Reading a nanobody interface with a Moraxella WG repeat-containing protein

The target, a WG repeat-containing protein from Moraxella or possibly one domain of it: MNHLPQGLRKLLLIALISAACFAQPTWANIWECHKPQVAGYTRVSCLSEGLAWVQKDGKWGYINKTGKVVIPLQYDDAYSFYEGLAVVKKDGKYGFINKTGKIIVPLQYDDVGAFYEGLAWVYKDGEEFYINKQGQRVD

The starting binder, a 117-residue nanobody: QVQLQESGGGLVQAGGSLRLSCKASGITFFIHEITWYRQAPGKERELVALIERVGIIHTVDSVKGRFTISRDNVQNTVYLEMNNLKPEDTAVYYCNAESATYDEEYWGQGTQVTVSS

A model of the two together, with the target as the first chain:
Amino acid sequence: MNHLPQGLRKLLLIALISAACFAQPTWANIWECHKPQVAGYTRVSCLSEGLAWVQKDGKWGYINKTGKVVIPLQYDDAYSFYEGLAVVKKDGKYGFINKTGKIIVPLQYDDVGAFYEGLAWVYKDGEEFYINKQGQRVD
Amino acid sequence: QVQLQESGGGLVQAGGSLRLSCKASGITFFIHEITWYRQAPGKERELVALIERVGIIHTVDSVKGRFTISRDNVQNTVYLEMNNLKPEDTAVYYCNAESATYDEEYWGQGTQVTVSS
């Protein structure tokens, strides 16, 4: 019954785990949606942890509650802050920035989930794994 | 072509539960953000809950603790689980999907939720 090569059995197990583990838990709930009252943007998100992403001319950045730009519009995609970090995309790659716009996790991933309880799912070069808030692979 | 199909609406007594589904189909590109809106007769359309592609959820205070949004990436479906329904939740519920890459917006045709007292 188990005559498959050990490497092939590992691939099958990884594929099954990947299918089961790709579902990111969606427990990061922000119970209020307050959008800054601003003009001149195509899209404005709900405030999350004091910042809202904004989009104009195909670029994303972040404003604060009063509409001041905190992180300049430079990204090709951006997401809400949660647990102090936000997912951003540039040149086809995802990474994480802090609330001052400093890159904490370099933009090197093909796909990511948001941080939840200090861990984020990431995907790079056909491999998926988790990282901590310092960008270090965990287990 | 991208299509959004809502389902799961209906008539329910106050205190009851419904689960709405929004299934996306069409082109192979991923829809970026999915939002549930509702519109009651004579009122403006209002945001209820949204889920960002990376798993962050925003839920309005008026449905706090009663509504839960979730996502099944394998089924390309987003759910709105509505519990402890109240007559003021009566509305047409719409699924909206926005694609950041293509600057596109898609709407479903809506599903009626009616909560009787």
């Amino acid at each position: 019954m188990n005559h498959l090569p050990q490497g092939l059995r590992k691939l099958l197990l990884i594929a099954l785990i990947s299918a089961a583990c790709f579902a990111q838990p969606t427990w990061a709930n922000i119970w209020e949606c307050h959008k800054p009252q601003v003009a001149g943007y195509t899209r404005v998100s709900c405030l999350s942890e004091g910042l809202a992403w904004v989009q104009k001319d195909g670029k994303w950045g972040y404003i604060n509650k009063t509409g001041k730009v905190v992180i300049p519009l430079q990204y090709d995609d951006a997401y809400s802050f949660y647990e102090g970090l936000a997912v951003v995309k540039k040149d086809g790659k995802y990474g994480f920035i802090n609330k001052t716009g400093k890159i904490i996790v370099p933009l090197q991933y093909d796909d990511v989930g948001a941080f939840y309880e200090g861990l984020a799912w990431v995907y790079k070069d056909g491999e998926e794994f988790y990282i901590n808030k310092q960008g270090q692979r965990v287990d | 072509q991208v299509q959004l199909q809502e389902s799961g609406g209906g008539l329910v007594q106050a205190g009851g539960s419904l689960r709405l589904s929004c299934k996306a189909s069409g082109i192979t590109f991923f829809i970026h953000e999915i939002t549930w809106y509702r519109q009651a007769p004579g009122k403006e359309r209002e945001l209820v809950a949204l889920i960002e592609r990376v798993g962050i959820i925003h839920t309005v205070d008026s449905v706090k603790g009663r509504f839960t949004i979730s996502r099944d990436n394998v089924q390309n479906t987003v759910y709105l689980e509505m519990n402890n329904l109240k007559p003021e939740d009566t509305a047409v519920y719409y699924c909206n999907a926005e694609s950041a890459t293509y600057d596109e917006e898609y709407w479903g045709q809506g599903t009626q939720v009616t909560v009787s007292s």

The site combines target strands carrying R43, W53, W60, V87, Y94 and D111 with loops around I30 to C33, Y79 to Y82 and A114. The binder initially meets it through CDR2, with some contacts from CDR3 and the framework. Numbering is sequential along each chain and follows no antibody scheme. All structures and binding effects here are computed, and none has been tested experimentally.

Each mutant is built on the running best and compared with it. Mutations always refer to the binder.

What happens with R53E, V54A and T59Y in CDR2?

Prediction: The mutant is far less likely to bind, by the model, and has no reliable pose. Binder R53 pairs with target D111 and hydrogen-bonds to target Y79 and Y94, so glutamate would bring like charges together. Alanine probably underfills the space at target Y79, V87 and G113, while tyrosine adds bulk beside target W31.

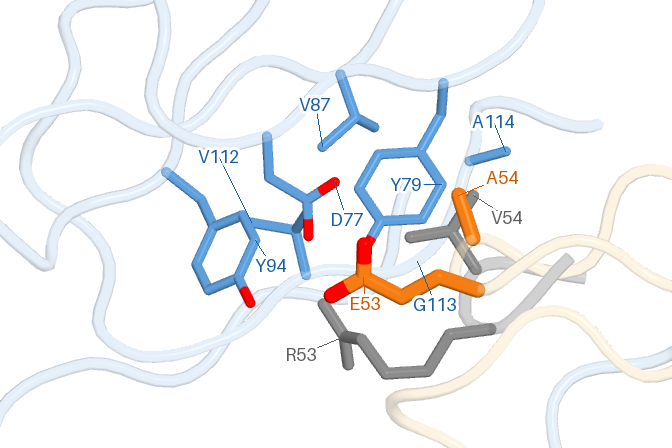
V54A and R53E overlaid on the earlier pose near target Y79, V87 and Y94, with old side chains gray, new ones orange and target residues blue. Each close-up shows one of several predicted models, with close polar atoms joined by dashes; the text follows the consensus of the predictions, so the two can differ.

How do R53H, V54L and T59V compare at the same positions?

Prediction: These are predicted to diminish binding sharply, leaving the placement uncertain. Histidine is shorter than arginine and mostly neutral, a poor substitute opposite target D111. Leucine may crowd target V87, and valine lacks the hydroxyl of binder T59, which hydrogen-bonds to target N29.

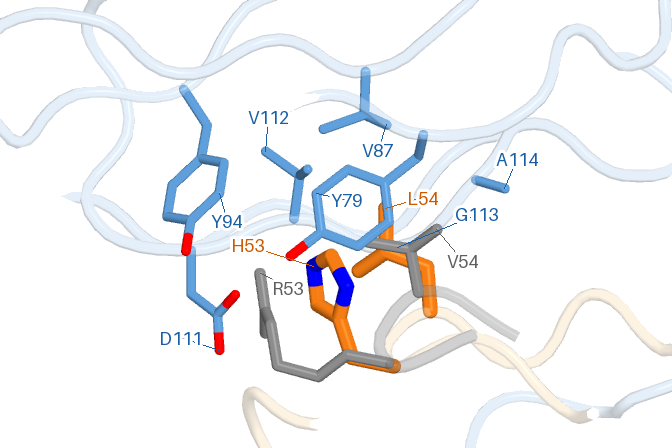
R53H and V54L overlaid on the earlier pose near target Y79, V87 and D111.

What about R53K, I56L and I57V, also in CDR2?

Prediction: Modeled binding falls steeply, and no convincing complex forms. Lysine keeps the charge but may not reproduce arginine's flat hydrogen-bonding group. Leucine reshapes the contact with target S80, Y82 and A114, and valine shortens the side chain at target N29. Shape may matter as much as chemical class.

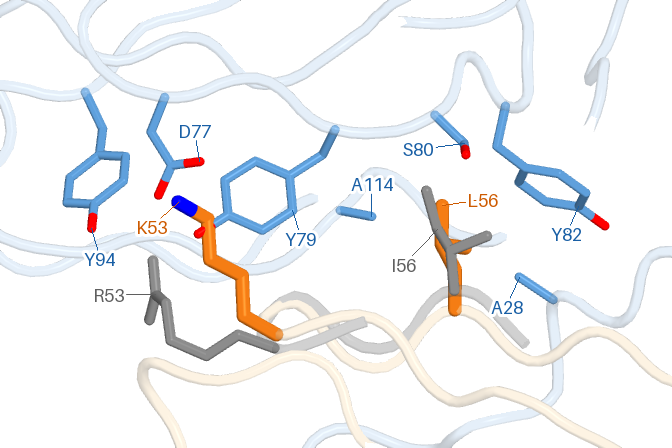
R53K and I56L overlaid on the earlier pose near target Y79, Y82 and Y94.

What follows from H32L, T59V and S99A, one in each CDR?

Prediction: A large loss of binding is expected, with no dependable pose. Binder H32 has no steady contact beforehand, and S99 only grazes target R43. T59V again removes a hydroxyl near target N29, a possible cause, though the other mutations could contribute.

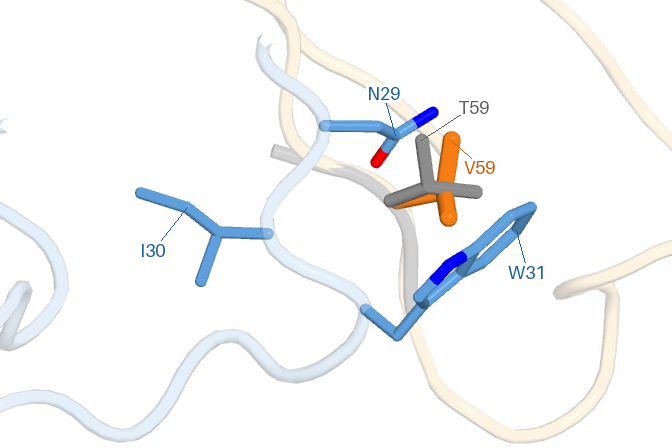
T59V overlaid on the earlier pose beside target N29, I30 and W31.

How does the binder respond to H58Q in CDR2 with S99H and E105D in CDR3?

Prediction: The combination is predicted to boost binding greatly and becomes the running best. Binder Q58 retains histidine's packing on target I30 and C46 and its hydrogen bond to target S80. Binder H99 gains a backbone hydrogen bond to target R43, while position 105 still lacks steady contact.

The pose shifts, and the unchanged binder H32 now rests against target W53 and W60 and hydrogen-bonds to the backbone of target A78. This may outweigh the contacts lost from binder I57 to target A28 and N29, and from binder T59 to target W31. No single mutation can be credited.

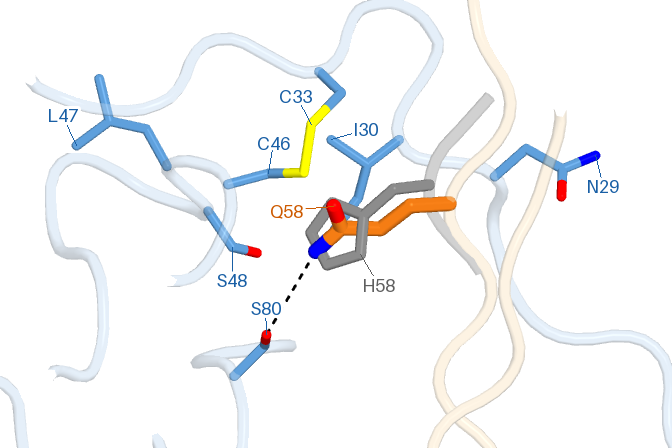
H58Q near target I30, C46 and S80.

What does adding F29S in CDR1 with Y102D and D103V in CDR3 do?

Prediction: This mutant is more likely to bind, by the model, and takes over as the running best, with all six mutations carried forward. Position 29 loses a faint contact with target H3, and position 103 still brushes target T42. Binder D102 now just reaches target R43, a suitable charge pairing, but such light contacts do not explain the gain.

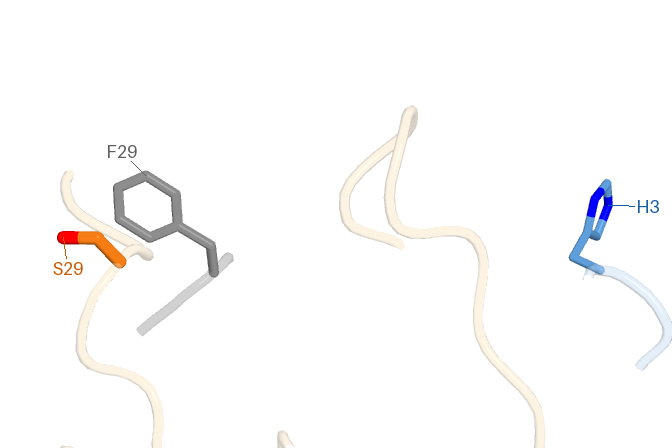
F29S beside target H3.

How does E33W in CDR1 fare alongside I57N and T59Y?

Prediction: Computed binding drops heavily, and the binder takes a different pose. Position 33 trades a light touch on target W53 for glancing ones on target S80 and Y82. Binder N57 loses target I30, and Y59 grazes only I30 where threonine also reached target W31 and E32. The larger rings may not fit the earlier arrangement.

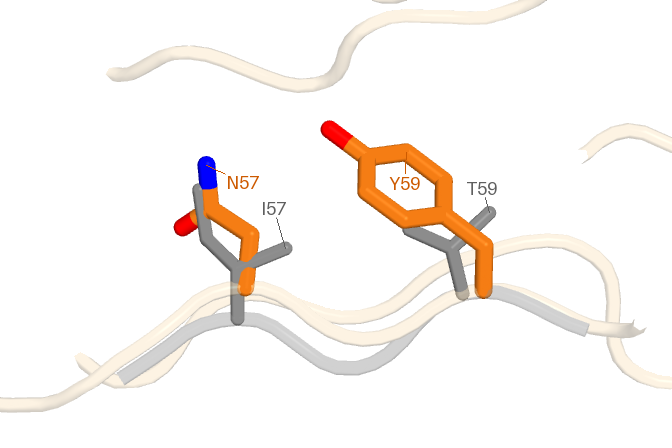
I57N and T59Y, with the old binder overlaid on the new pose and no target residue close enough to draw.

What is the effect of F30L in CDR1 with G55E and Q58E?

Prediction: The model finds binding much less likely and cannot settle on a pose. Binder F30 and G55 only skim target K89 and Q24, respectively. Binder Q58 lies against target I30 and C46, where a charge may be costly to bury. Replacing glycine could also strain CDR2.

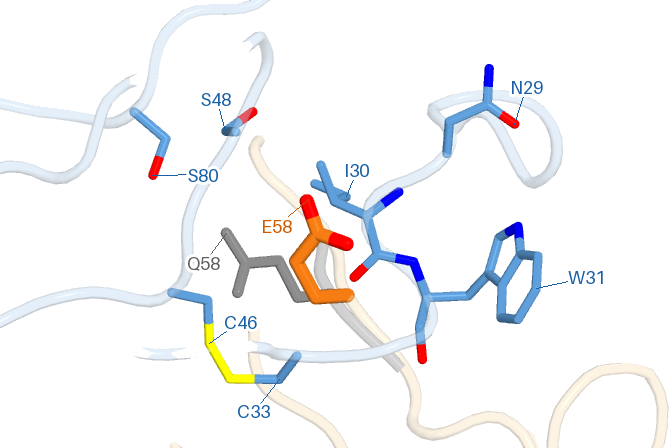
Q58E overlaid on the earlier pose near target I30, C46 and S80.

Where do L50D and T59D in CDR2, plus D102E, lead?

Prediction: They are predicted to diminish binding greatly. Positions 50 and 102 lose light contacts with target C46 and R43, and binder D59 merely brushes target N29 and W31. In the shifted pose, binder H32 gains a hydrogen bond to target D77 and binder E33 packs on target W53. Two new acids near largely nonpolar residues and target E32 may cost more than these contacts repay.

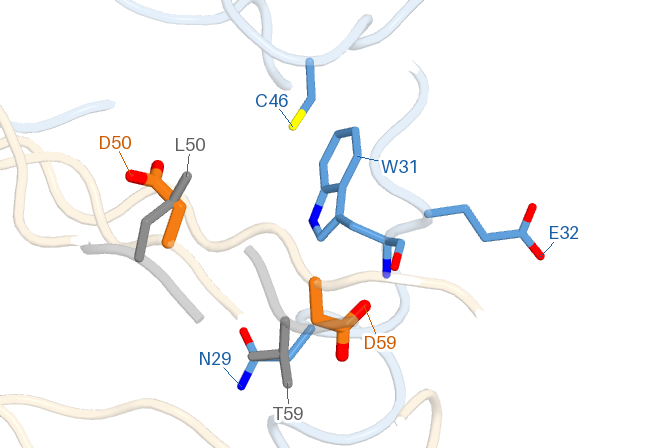
T59D and L50D near target W31, E32 and C46.

What results from H32K, G55Q and D102E?

Prediction: Binding is expected to be much weaker. Binder K32 keeps histidine's contacts with target W53, W60, A78 and Y79 and adds a salt bridge to target D77. Binder E102 gains a backbone hydrogen bond to target R43. However, the pose moves, position 55 leaves target Q24, and binder V54 stops packing on target A114. Added polar contacts need not mean a better fit.

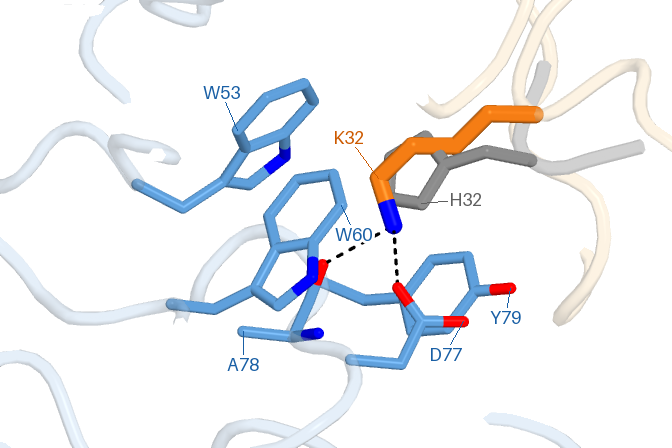
H32K among target W53, W60, D77 and Y79.

How does the model judge E33I, G55Q and I56L?

Prediction: It rates the mutant far less likely to bind. Binder I33 still grazes target W53 and L56 keeps isoleucine's partners, while Q55 loses target Q24. A shift adds contacts with target W31 and D77 but breaks the hydrogen bond from binder E52 to target W53. Losing glycine may distort the loop, though that change is not isolated.

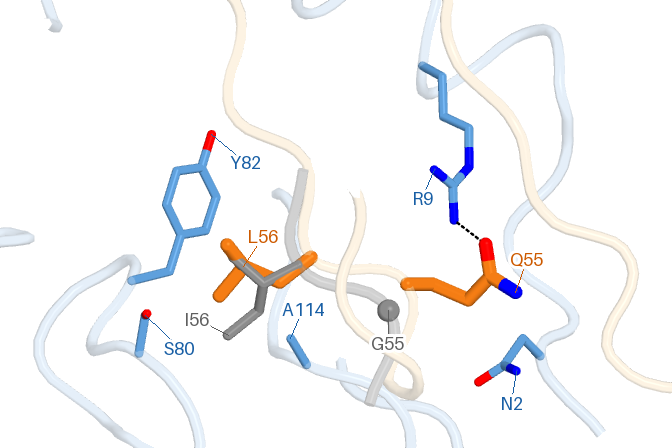
I56L and G55Q near target S80, Y82 and A114, with the old binder overlaid on the new pose.

What do H32F, E52A and A100L bring?

Prediction: Predicted binding declines severely, without a trustworthy pose. Phenylalanine cannot supply the hydrogen bond from binder H32 to target A78. Alanine removes the carboxylate of binder E52, which hydrogen-bonds to target W53 and S80. Leucine adds bulk where binder A100 skims target R43, W60 and D77. The aromatic patch seems to need polar partners too.

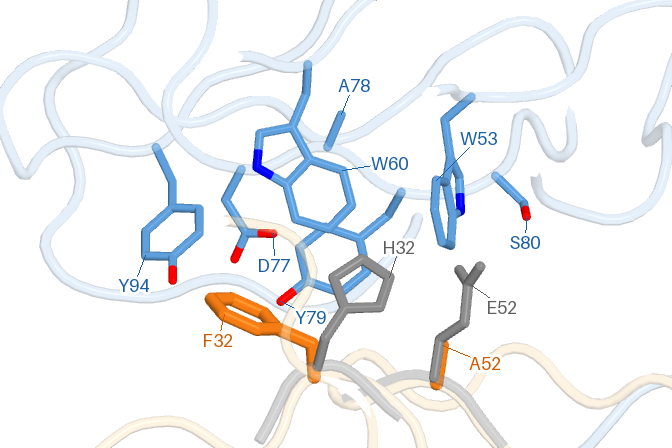
H32F and E52A overlaid on the earlier pose near target W53, A78 and S80.

What happens when E33Q accompanies V54K and I56R?

Prediction: A steep fall in binding is predicted, and the pose is unresolved. Binder E33 has only a marginal contact with target W53. Binder V54 and I56 nestle against target Y79, V87, Y82 and A114, a mostly nonpolar surface that probably accommodates long, charged side chains poorly.

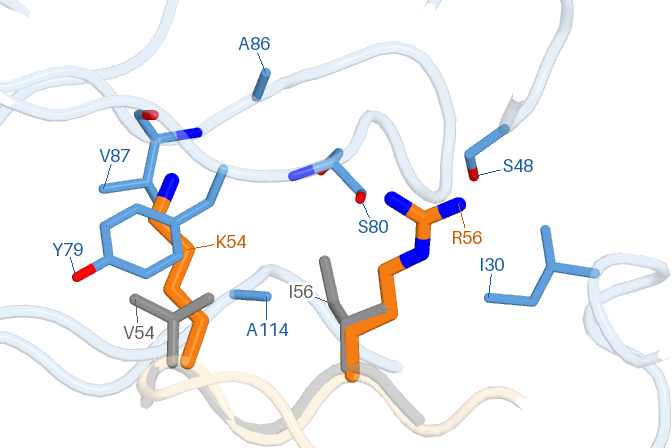
V54K and I56R overlaid on the earlier pose near target Y79, V87 and A114.

How does a mutant with E33K, I57T and E104D behave?

Prediction: By the model, it is much less likely to bind and has no clear placement. Binder E33 and I57 only brush target W53 and I30, and E104 has no steady partner. Charge reversal or altered loop shape might matter, but the contacts leave the loss unexplained.

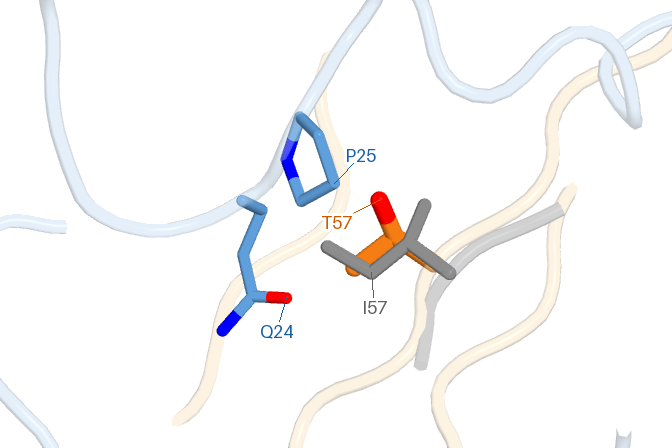
I57T overlaid on the earlier pose near target Q24 and P25.

What comes of H32I, G55N and I57N?

Prediction: These are expected to diminish binding substantially, and no credible pose emerges. Isoleucine offers neither histidine's flat ring against target W53, W60 and Y79 nor its hydrogen bond to target A78. The asparagines replace residues that lightly touch target Q24 and I30, and might alter CDR2's shape.

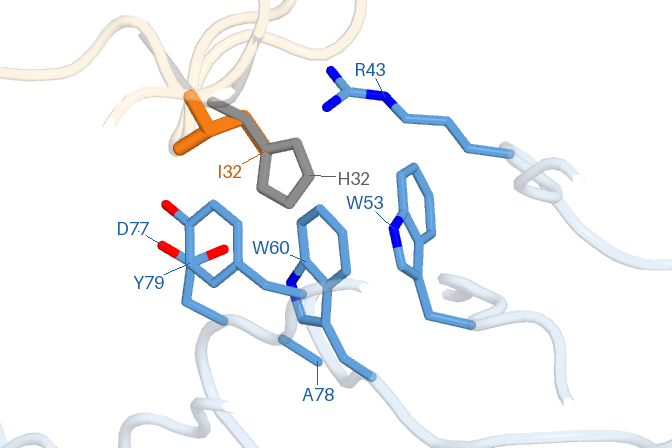
H32I overlaid on the earlier pose among target W53, W60 and A78.

What is the result of L50P, Q58V and D102E?

Prediction: Modeled binding is far poorer. Binder P50 and V58 both pack on target W31, abandoning target C46 and, for position 58, target I30. Position 102 loses target R43, as does the packing of binder E98, although binder A100 gains a backbone hydrogen bond to it. Proline may disturb the strand entering CDR2, contributing to the shifted pose.

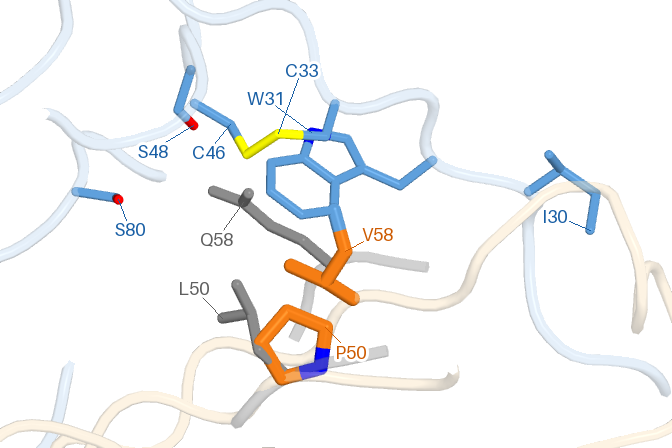
Q58V and L50P near target I30, W31 and C46.

How do F30L, V54T and G55S fare together?

Prediction: The mutant is predicted to bind much more weakly. Binder L30 leaves target K89, and S55 packs on target W27. Threonine resembles valine in shape but is polar, and binder T54 loses target G113 and the backbone hydrogen bond to target A114. The shift also breaks contacts from binder R53 to target Y79 and binder I56 to target S80. New bonds to target C33, R43 and D77 apparently cannot compensate.

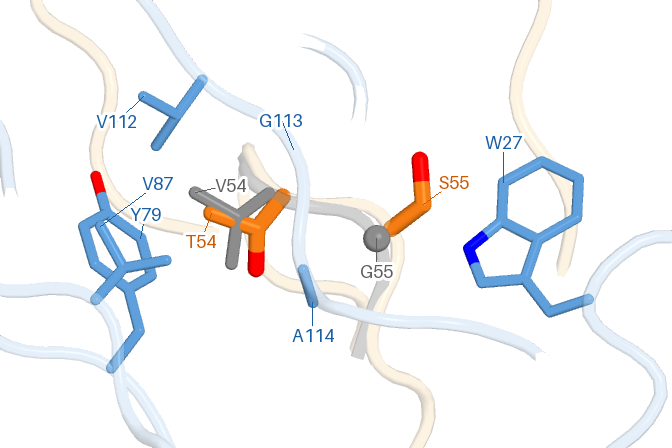
V54T and G55S near target W27, V87 and A114, with the old binder overlaid on the new pose.

The overall best carries F29S, H58Q, S99H, Y102D, D103V and E105D. It has a confidently modeled interface and is predicted to bind far better than the start.

Its sequence: QVQLQESGGGLVQAGGSLRLSCKASGITSFIHEITWYRQAPGKERELVALIERVGIIQTVDSVKGRFTISRDNVQNTVYLEMNNLKPEDTAVYYCNAEHATDVEDYWGQGTQVTVSS

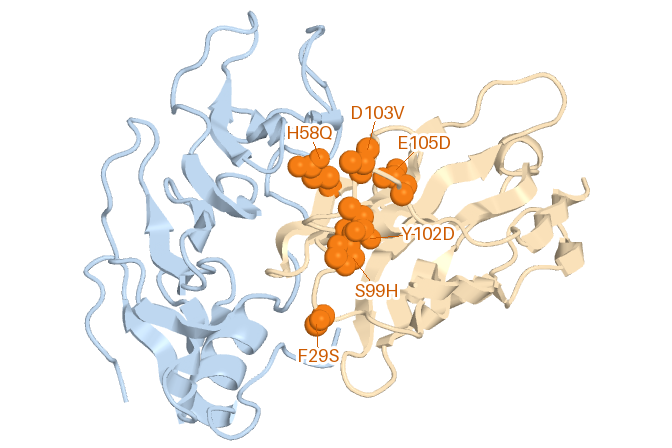
The final complex, with the target pale blue, the binder pale orange and side chains that differ from the start as orange spheres.

The predictions favor a CDR2 with glutamate at 52 to hydrogen-bond to target W53 and S80, and arginine at 53 to engage target Y79, Y94 and D111. Valine at 54 and isoleucine at 56 suit the nonpolar surface around target V87, Y82 and A114, while neutral glutamine at 58 fits against target I30 and C46. Histidine at binder position 32 offers a ring and a hydrogen bond among the target's aromatics. Binder E98 and H99 meet target R43, and framework D61 and K64 rest on target E32 and W31.

The predictions disfavor charges on the nonpolar surfaces, replacing binder G55 or T59, and even conservative swaps at positions 53 to 57. Because mutations always come in groups, these preferences are inferences. Preserving the CDR2 fit appears to matter more than adding contacts elsewhere.